The target is a DUF386 domain-containing protein from Ancylomarina.

Target sequence: MIIDKIENLNIYKNLSDRLAKGIEYINNSDFSKIDLGTYQIEGDDVFAMVQEYNTRKIEDCKLEGHSKYIDIQYLIAGEEHIGLTSKTNQELEVRNDEGDYAFYKGDSTLFKFDQAVFGIFFPDDLHMPCVGLNQISKVRKVVVKVRI

Starting antibody Fv, heavy and light chains each numbered sequentially: VH: EVQLVESGAEVKKPGASVKVSCKASGYTFTSYTIHWVRQAPGQRLEWMGWIEIFLNKIKYSQKFQDRVTITRDTSASTAYMELSSLRSEDTAIYYCARSLPLGSGQSGLSGGGALDYWGQGTLVTVSS VL: QSALTQPASVSGSPGQSITISCTGTSSDGVDIAAVSWFQQHPGKAPKLMLYDGSERASGVSSRFSGSKSGNTASLTISGLQAEDEADYYCSSFNFNLNWVFGGGTKLTVL

Structure prediction before any mutation:
């Protein structure tokens, strides 16, 4: 998993051509002018989702992973904590192959996300988003999906 | 202004098929999901399935999966629901409704329950 | 599709508050925190009132509020008015992305 300052995002373009396209989308977009929804970048190989939601109590959050796509996650507005752990032998709770996600039981380490940082989560990077520790707050987020 | 306009009422015989259209306007059609929901007279709302327009990703209710086909035509900003092998109990009003896209994982599901705009409903009557 | 249970009917007088419950079962994976509420007048399509448990849809009066406790979501309507007389449905989805509607509640304003 990669967690870094947003100003360092371009360093990671060299990991693959598809990741570079996703990173360019984030750099070149004015998200104040982009509505919620799904946006094509390169067919179904690279696409973006602009989402808005309220954080939840940690007991209502799910530890998740993806097998077909890499996530580039950037918070446009608000803040959340994301629980992070490497995939090992956690108990599978739910699998949805059509949605490209699975939920797992397991512990994770919380990291605070806001406009200063981004995350790149590969298939072995389990993450539990949506966590509000002190209060429930609204988050606006872009998730770029990059096919492996 | 966001609108979903459905095709007109239909009368069918048992064993026939019906195809209901849902024409969207006032928003970017490919950025949203369309649900199909029916309501028999005096009965509860019953979810039939959804289509995520951009990816052409479709989920069917287990009850209907053998008889329902959901499709879209992005150039016409129109979704379709076809129900085959009609029975008298399929007599109902058929609605289309819009939601935000169903993303991957928990954060992508937030707002997905917001079926914020509905078609006017299409009455399908199945009688011998 | 009875994973969400609502009372069949509720009633109240003008100016009063009423609450409609929507109870999920723990075994079906329905997300009670993501409950939406719909108002339906006779002969009309459902209208979204609340989503994500407590978020009001655009143009919906603050007399409509939502809450959650355990496996139960609640819709509260304060200051009842005659036009509030309608059927009310809760809905959510399970972890397989199947949508579920409650059985509906008929609200009568006496």
């Amino acid at each position: 998993m990669i967690i870094d300052k947003i100003e360092n995002l371009n360093i990671y373009k060299n990991l693959s051509d598809r990741l570079a396209k996703g990173i360019e989308y984030i750099n070149n977009s004015d998200f104040s002018k982009i509505d919620l929804g799904t946006y094509q970048i390169e067919g179904d190989d690279v696409f973006a989702m602009v989402q808005e939601y309220n954080t939840r109590k940690i007991e209502d959050c799910k530890l998740e992973g993806h097998s077909k796509y890499i996530d580039i996650q950037y918070l446009i507005a608000g803040e959340e904590h994301i629980g992070l752990t490497s995939k090992t032998n956690q108990e599978l709770e739910v699998r949805n192959d059509e949605g490209d996600y699975a939920f797992y039981k397991g512990d994770s380490t919380l990291f605070k996300f806001d406009q200063a940082v981004f995350g790149i989560f590969f298939p072995d990077d389990l993450h539990m988003p949506c966590v509000g520790l002190n209060q429930i707050s609204k988050v606006r987020k872009v998730v770029v999906k990059v096919r492996i | 202004e966001v609108q979903l306009v459905e095709s007109g009422a239909e009368v069918k015989k048992p064993g026939a098929s019906v195809k209901v259209s849902c024409k969207a306007s006032g928003y970017t059609f490919t950025s949203y999901t369309i649900h199909w929901v029916r309501q028999a007279p005096g009965q509860r709302l019953e979810w039939m399935g959804w289509i995520e327009i951009f990816l052409n990703k479709i989920k069917y209710s287990q009850k209907f999966q053998d008889r329902v086909t959901i499709t879209r035509d992005t150039s016409a900003s129109t979704a379709y629901m076809e129900l085959s092998s009609l029975r008298s109990e399929d007599t109902a009003i058929y609605y289309c409704a819009r939601s935000l896209p169903l993303g991957s994982g928990q954060s992508g599901l937030s707002g997905g329950g917001a079926l914020d705009y509905w078609g006017q409903g299409t009455l399908v009557t199945v009688s011998s | 599709q009875s994973a969400l249970t609502q009372p069949a009917s509720v009633s109240g007088s003008p100016g009063q508050s009423i609450t409609i419950s929507c109870t999920g079962t723990s075994s079906d994976g329905v997300d009670i925190a993501a409950v939406s509420w719909f108002q339906q007048h006779p002969g009309k399509a459902p209208k979204l009132m609340l989503y994500d448990g407590s978020e009001r849809a655009s143009g919906v009066s603050s007399r409509f509020s939502g809450s959650k406790s355990g496996n139960t979501a609640s819709l509260t309507i304060s200051g009842l008015q005659a036009e509030d007389e309608a059927d009310y449905y809760c809905s959510s989805f399970n972890f397989n992305l199947n949508w579920v509607f409650g059985g509906g509640t008929k609200l009568t304003v006496l």

All structures and binding changes here are computational predictions, not observations.

Heavy G103R + heavy S110D is predicted to be a large regression from the starting parent. Heavy Arg103 packs against target Met49 and Gln51, which glycine only grazes, and heavy Asp110 keeps the serine's contact with target Tyr53. Nearby, heavy Ser104 loses its hydrogen bond to target His66, and heavy Gln106 lets go of target Asp60 and Cys61. The added bulk or charge may unsettle CDR-H3. The parent stays.

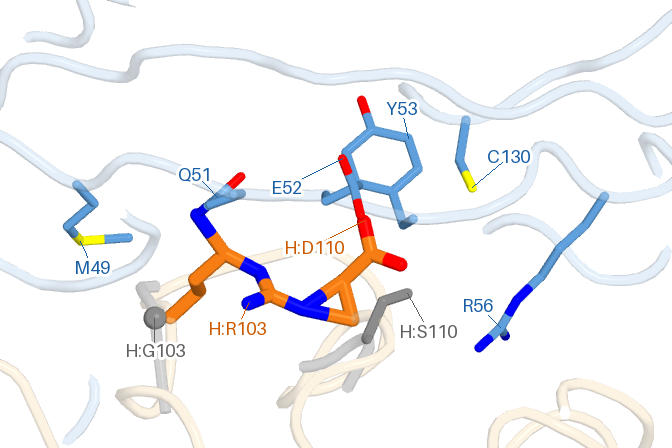
Heavy G103R + heavy S110D near target Met49, Gln51 and Tyr53, with old side chains gray, new ones orange and target residues blue. These views use one predicted model apiece and draw its polar contacts as dashes; the discussion ignores those that don't recur across predictions.

Should heavy T30S + heavy G108E be adopted, the target is expected to be held about as tightly. Heavy Thr30 in CDR-H1 and Gly108 in CDR-H3 only brush target Thr38 and Gln51, respectively, and neither replacement finds a steady partner. Heavy Ser104 loses hydrogen bonds to target His66, Gly99 and Asp100, so these may be dispensable. Neither edit is kept.

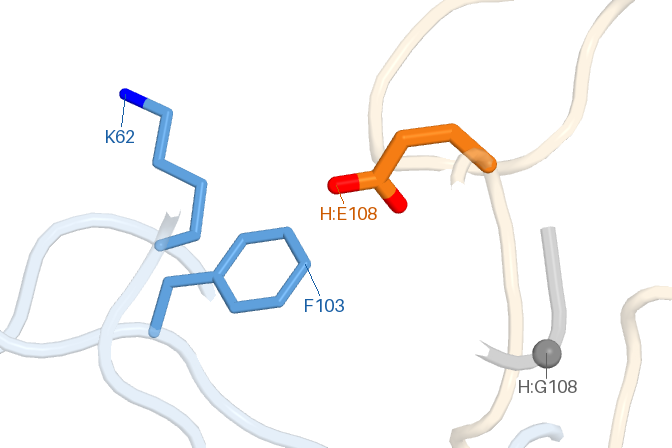
Heavy G108E with target Lys62 and Phe103, the old binder overlaid on the new pose.

For heavy Q106Y + light L97I, the computed change in binding is negligible. Heavy Gln106 packs on target Cys61 and Lys62 and hydrogen-bonds with Asp60, Lys62 and Glu64. Tyrosine trades this network for packing on target Lys62 and Phe103, while light Ile97 in CDR-L3 settles more firmly than leucine on target Tyr101. Nonpolar contact may offset the lost polar bonds. The parent stays.

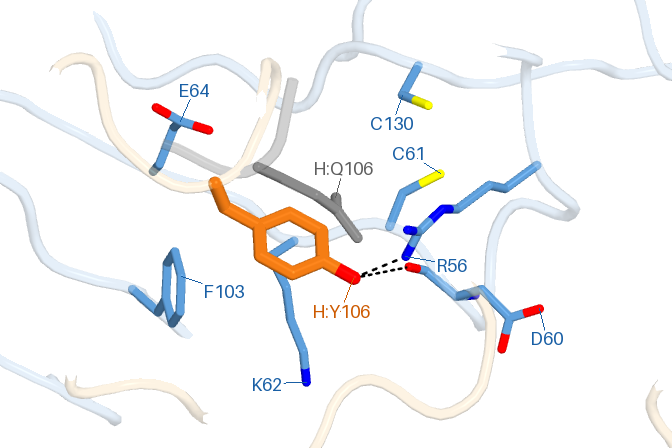
Heavy Q106Y beside target Asp60, Cys61, Lys62, Glu64 and Phe103.

Heavy L109V leaves the modelled complex about as stable as the parent's. The CDR-H3 leucine scarcely reaches target Tyr101, and the shorter valine makes no lasting contact, so there seems to be little to lose. The edit is dropped.

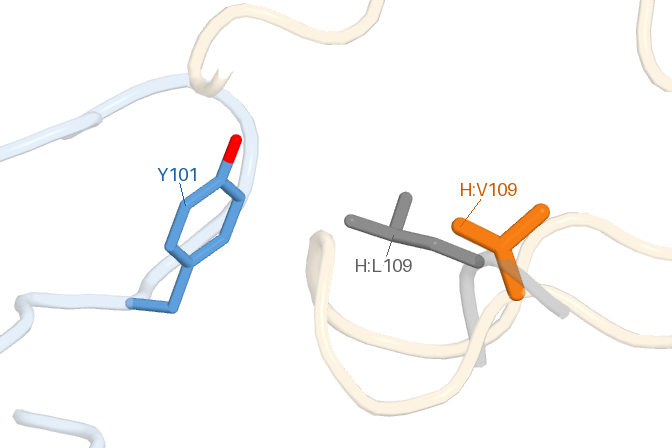
Heavy L109V near target Tyr101.

For predicted binding, heavy S104Y + light L97K is detrimental. Heavy Ser104 hydrogen-bonds to target His66 and Lys145 and to the backbone of Gly99 and Asp100. Tyrosine replaces all of this with packing on target Phe47, Met49, Gly99 and Lys145. Light Lys97, like leucine, only skims target Tyr101. The ring may be too large for this polar spot, though the lysine could share the cost. The parent stays.

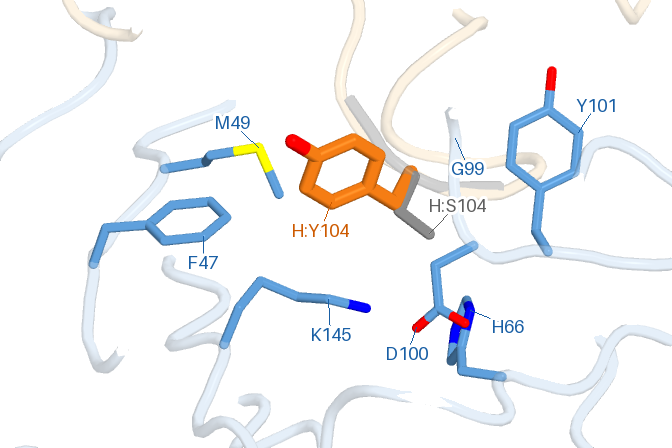
Heavy S104Y among target Phe47, Met49, His66, Gly99 and Lys145.

With heavy S104K + heavy G105E in place, the binder is predicted to bind worse. Heavy Lys104 packs on target Phe47, Met49 and Lys145, and its backbone bonds to His66 and Lys145. Where glycine makes only faint contact, heavy Glu105 hydrogen-bonds to target Gln73 and packs on Val143, but also sits close to the acidic Glu64 and Asp71. Repulsion plausibly outweighs the new contacts. Both edits are dropped.

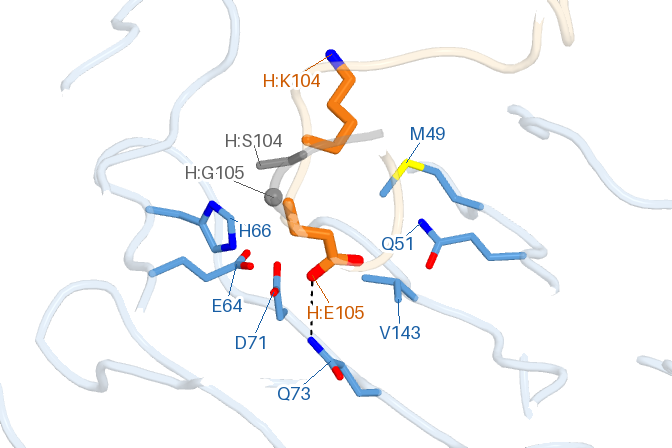
Heavy S104K + heavy G105E with target Met49, Glu64, His66, Asp71, Gln73 and Val143.

Heavy Y32H + light D31L is a predicted improvement on the parent. Heavy His32 in CDR-H1 grazes target Leu36 just as tyrosine does. Light Leu31 in CDR-L1 gives up the aspartate's salt bridge to target Arg56 and gains no steady partner. These local contacts do not explain the result. The effect may be indirect, as heavy Gln106 shifts from target Asp60 and Cys61 to gain hydrogen bonds with Arg56 and Glu64 and packing on Phe103. This variant becomes the parent.

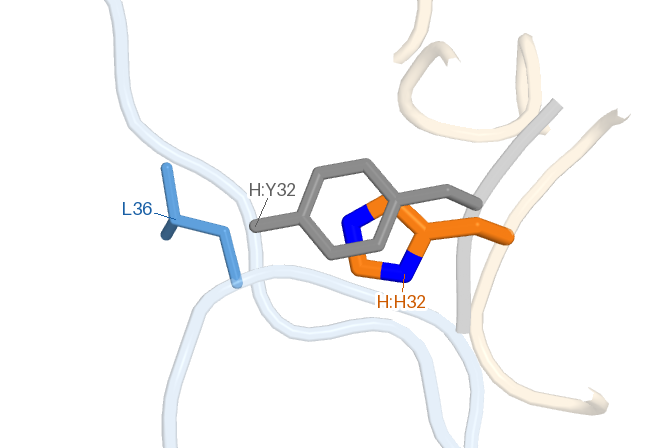
Heavy Y32H next to target Leu36.

Should heavy L109F be adopted, the target is expected to be held more tightly. Leucine has no steady contact in this parent, whereas phenylalanine packs on target Tyr101 and Phe103. The larger ring apparently reaches an aromatic patch that leucine and valine fall short of, even as heavy Ser104 loses its bond to target Lys145. This edit alone accounts for the gain and is carried forward.

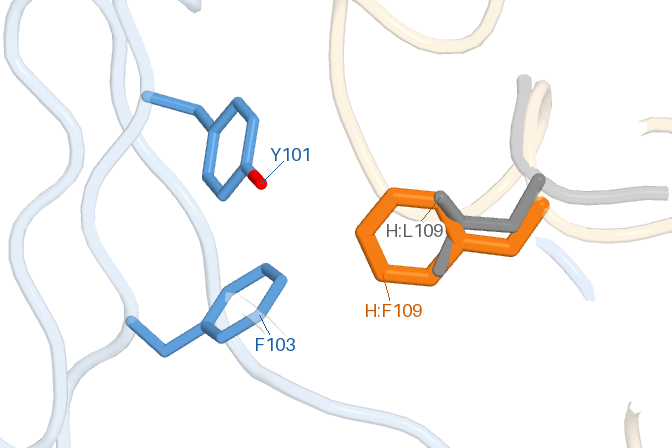
Heavy L109F with target Tyr101 and Phe103.

For heavy G111A + light F95Y, the computed change in binding is an increase. Light Tyr95 in CDR-L3 retains the phenylalanine's packing on target Val94 and Phe103 and its backbone hydrogen bond to Tyr101, and its backbone adds a bond to Asn96. Heavy Ala111 comes just within reach of target Glu52 and may stiffen CDR-H3 relative to glycine. Either could help, and both join the parent.

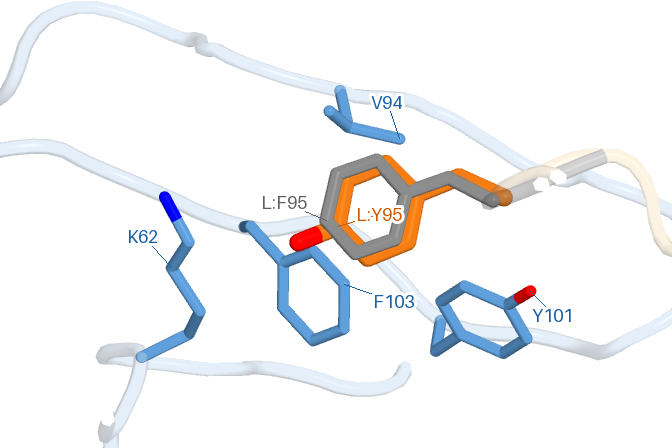
Light F95Y with target Lys62, Val94, Tyr101 and Phe103.

Heavy Q106G + light L31D destabilizes the modelled complex. Glycine strips away heavy Gln106's packing on target Lys62, Phe103 and Pro129 and its hydrogen bonds to Lys62 and Glu64. Light Asp31 restores the salt bridge to target Arg56, and two more light-chain salt bridges form, without rescuing the variant. Removing the glutamine is a likely cost, but this pair also reverses an earlier retained edit. The parent stays.

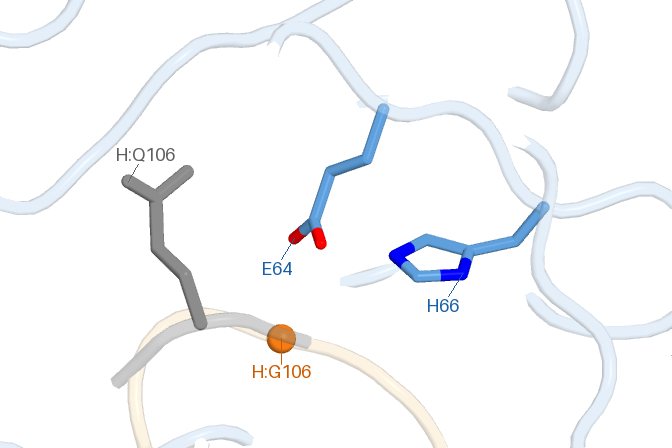
Heavy Q106G near target Glu64 and His66, the old binder overlaid on the new pose.

For predicted binding, heavy F109V + light Y95W is detrimental. Heavy Val109 loses the packing on target Tyr101 and Phe103. Light Trp95 keeps both backbone hydrogen bonds and its contact with target Phe103, but moves off Val94 onto Lys62 and Tyr101. Given the earlier variants at heavy 109, the missing ring is probably responsible, and the tryptophan's own effect remains unknown. Neither edit is kept.

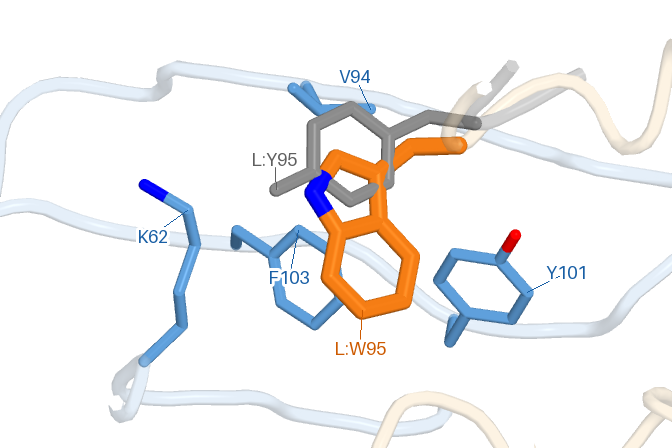
Light Y95W with target Lys62, Val94, Tyr101 and Phe103.

With heavy L55F + light Y95F in place, the binder is predicted to bind worse. Heavy Phe55 in CDR-H2 meets the same target Asp44 and Phe47 as leucine. Light Phe95 keeps its packing but loses the backbone bond to target Asn96. This mirrors the earlier gain with tyrosine, which may seat the loop better, although neither variant isolates it. The parent stays.

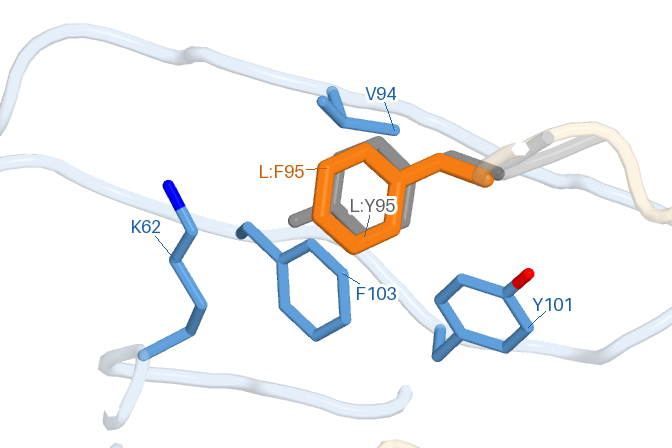
Light Y95F with target Lys62, Val94, Tyr101 and Phe103.

Heavy F54I + heavy G105Y is a predicted regression from the parent. Heavy Phe54 in CDR-H2 spans target Thr38, Gln40, Gly43 and Phe47, while isoleucine covers only the first two. Heavy Tyr105 adds packing on target Tyr101 and Phe103, a patch that heavy Phe109 already occupies. Lost coverage, or loss of a glycine the loop may need in order to turn, could explain the drop. Both edits are discarded.

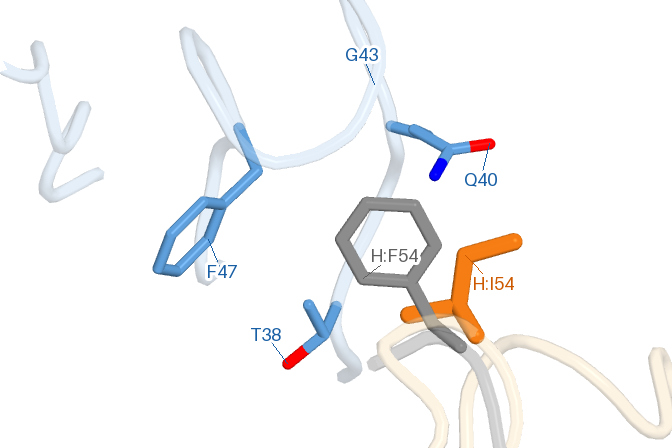
Heavy F54I with target Thr38, Gln40, Gly43 and Phe47.

Should heavy S31G + heavy S107I be adopted, the target is expected to be held far more weakly. Heavy Gly31 keeps the backbone hydrogen bond to target Thr38 but loses the serine's packing on Gly37 and Tyr39. Heavy Ser107 bonds to target Gln51 and rests on Tyr53. Isoleucine packs on both, plus target Pro129 and Cys130, but has no hydroxyl to offer Gln51. A branched nonpolar group may crowd this site, and glycine may loosen CDR-H1. The parent stays.

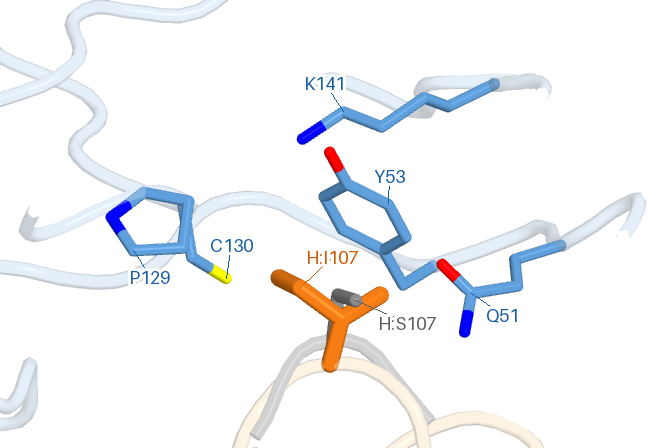
Heavy S107I among target Gln51, Tyr53, Pro129 and Cys130.

For heavy S110G, the computed change in binding is negligible. The serine's packing on target Tyr53 fades to a glancing contact. Heavy Phe109 loses target Tyr101 and light Tyr95 loses Asn96, while heavy Ser104 and Ala111 gain hydrogen bonds to target Gln51 and Glu52, respectively. These shifts may cancel out. The edit is dropped.

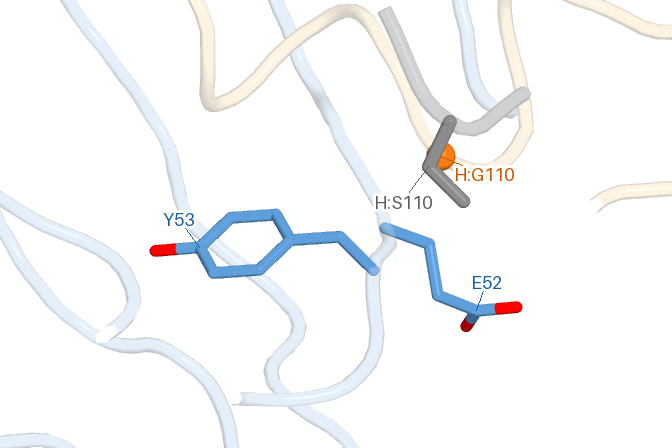
Heavy S110G beside target Glu52 and Tyr53.

Heavy S31T leaves the modelled complex about as stable as before. Threonine keeps the backbone bond to target Thr38 and the packing on Tyr39, losing only Gly37. The extra methyl seems tolerated but unhelpful, and the parent stays.

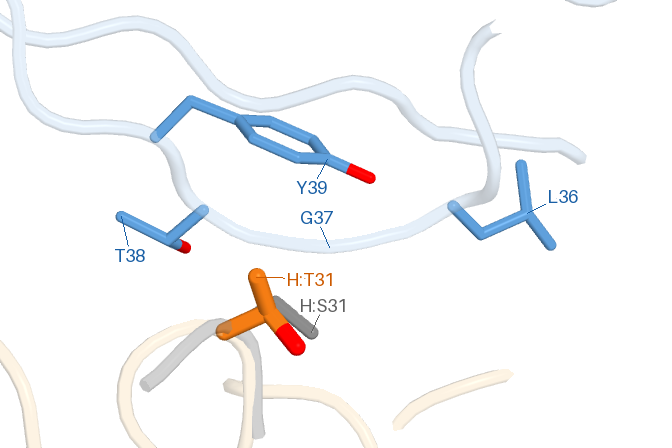
Heavy S31T along target Gly37, Thr38 and Tyr39.

The best design carries heavy Y32H + heavy L109F + heavy G111A + light D31L + light F95Y. It is predicted to bind far better than the start, with a confidently modelled interface.

Final sequence: VH: EVQLVESGAEVKKPGASVKVSCKASGYTFTSHTIHWVRQAPGQRLEWMGWIEIFLNKIKYSQKFQDRVTITRDTSASTAYMELSSLRSEDTAIYYCARSLPLGSGQSGFSAGGALDYWGQGTLVTVSS VL: QSALTQPASVSGSPGQSITISCTGTSSDGVLIAAVSWFQQHPGKAPKLMLYDGSERASGVSSRFSGSKSGNTASLTISGLQAEDEADYYCSSFNYNLNWVFGGGTKLTVL

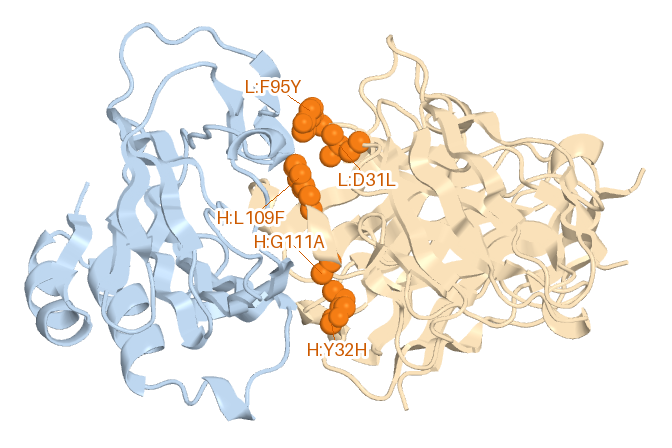
The final complex, target pale blue and binder pale orange, with side chains that differ from the start as orange spheres.

The predictions favor aromatic rings against target Tyr101 and Phe103. Phenylalanine at heavy 109 has the clearest support, joined by tyrosine at light 95, which also covers target Val94. A second patch around target Phe47 appears to suit heavy Phe54 and Leu55.

Between these patches, the predictions favor a small polar residue at heavy 107 to bond with target Gln51, and a substantial side chain at heavy 106 against target Lys62, where glutamine also bonds to Glu64. Serine or threonine serves at heavy 31, whose backbone pairs with target Thr38. The salt bridge from light 31 to target Arg56 appears unnecessary.

Every variant that enlarges heavy Gly103, Ser104, Gly105 or Ser107 is predicted to bind worse, although each includes a second edit. The predictions therefore favor keeping these positions small, keeping acids away from target Glu64 and Asp71, and preserving the rings at heavy 54 and 109.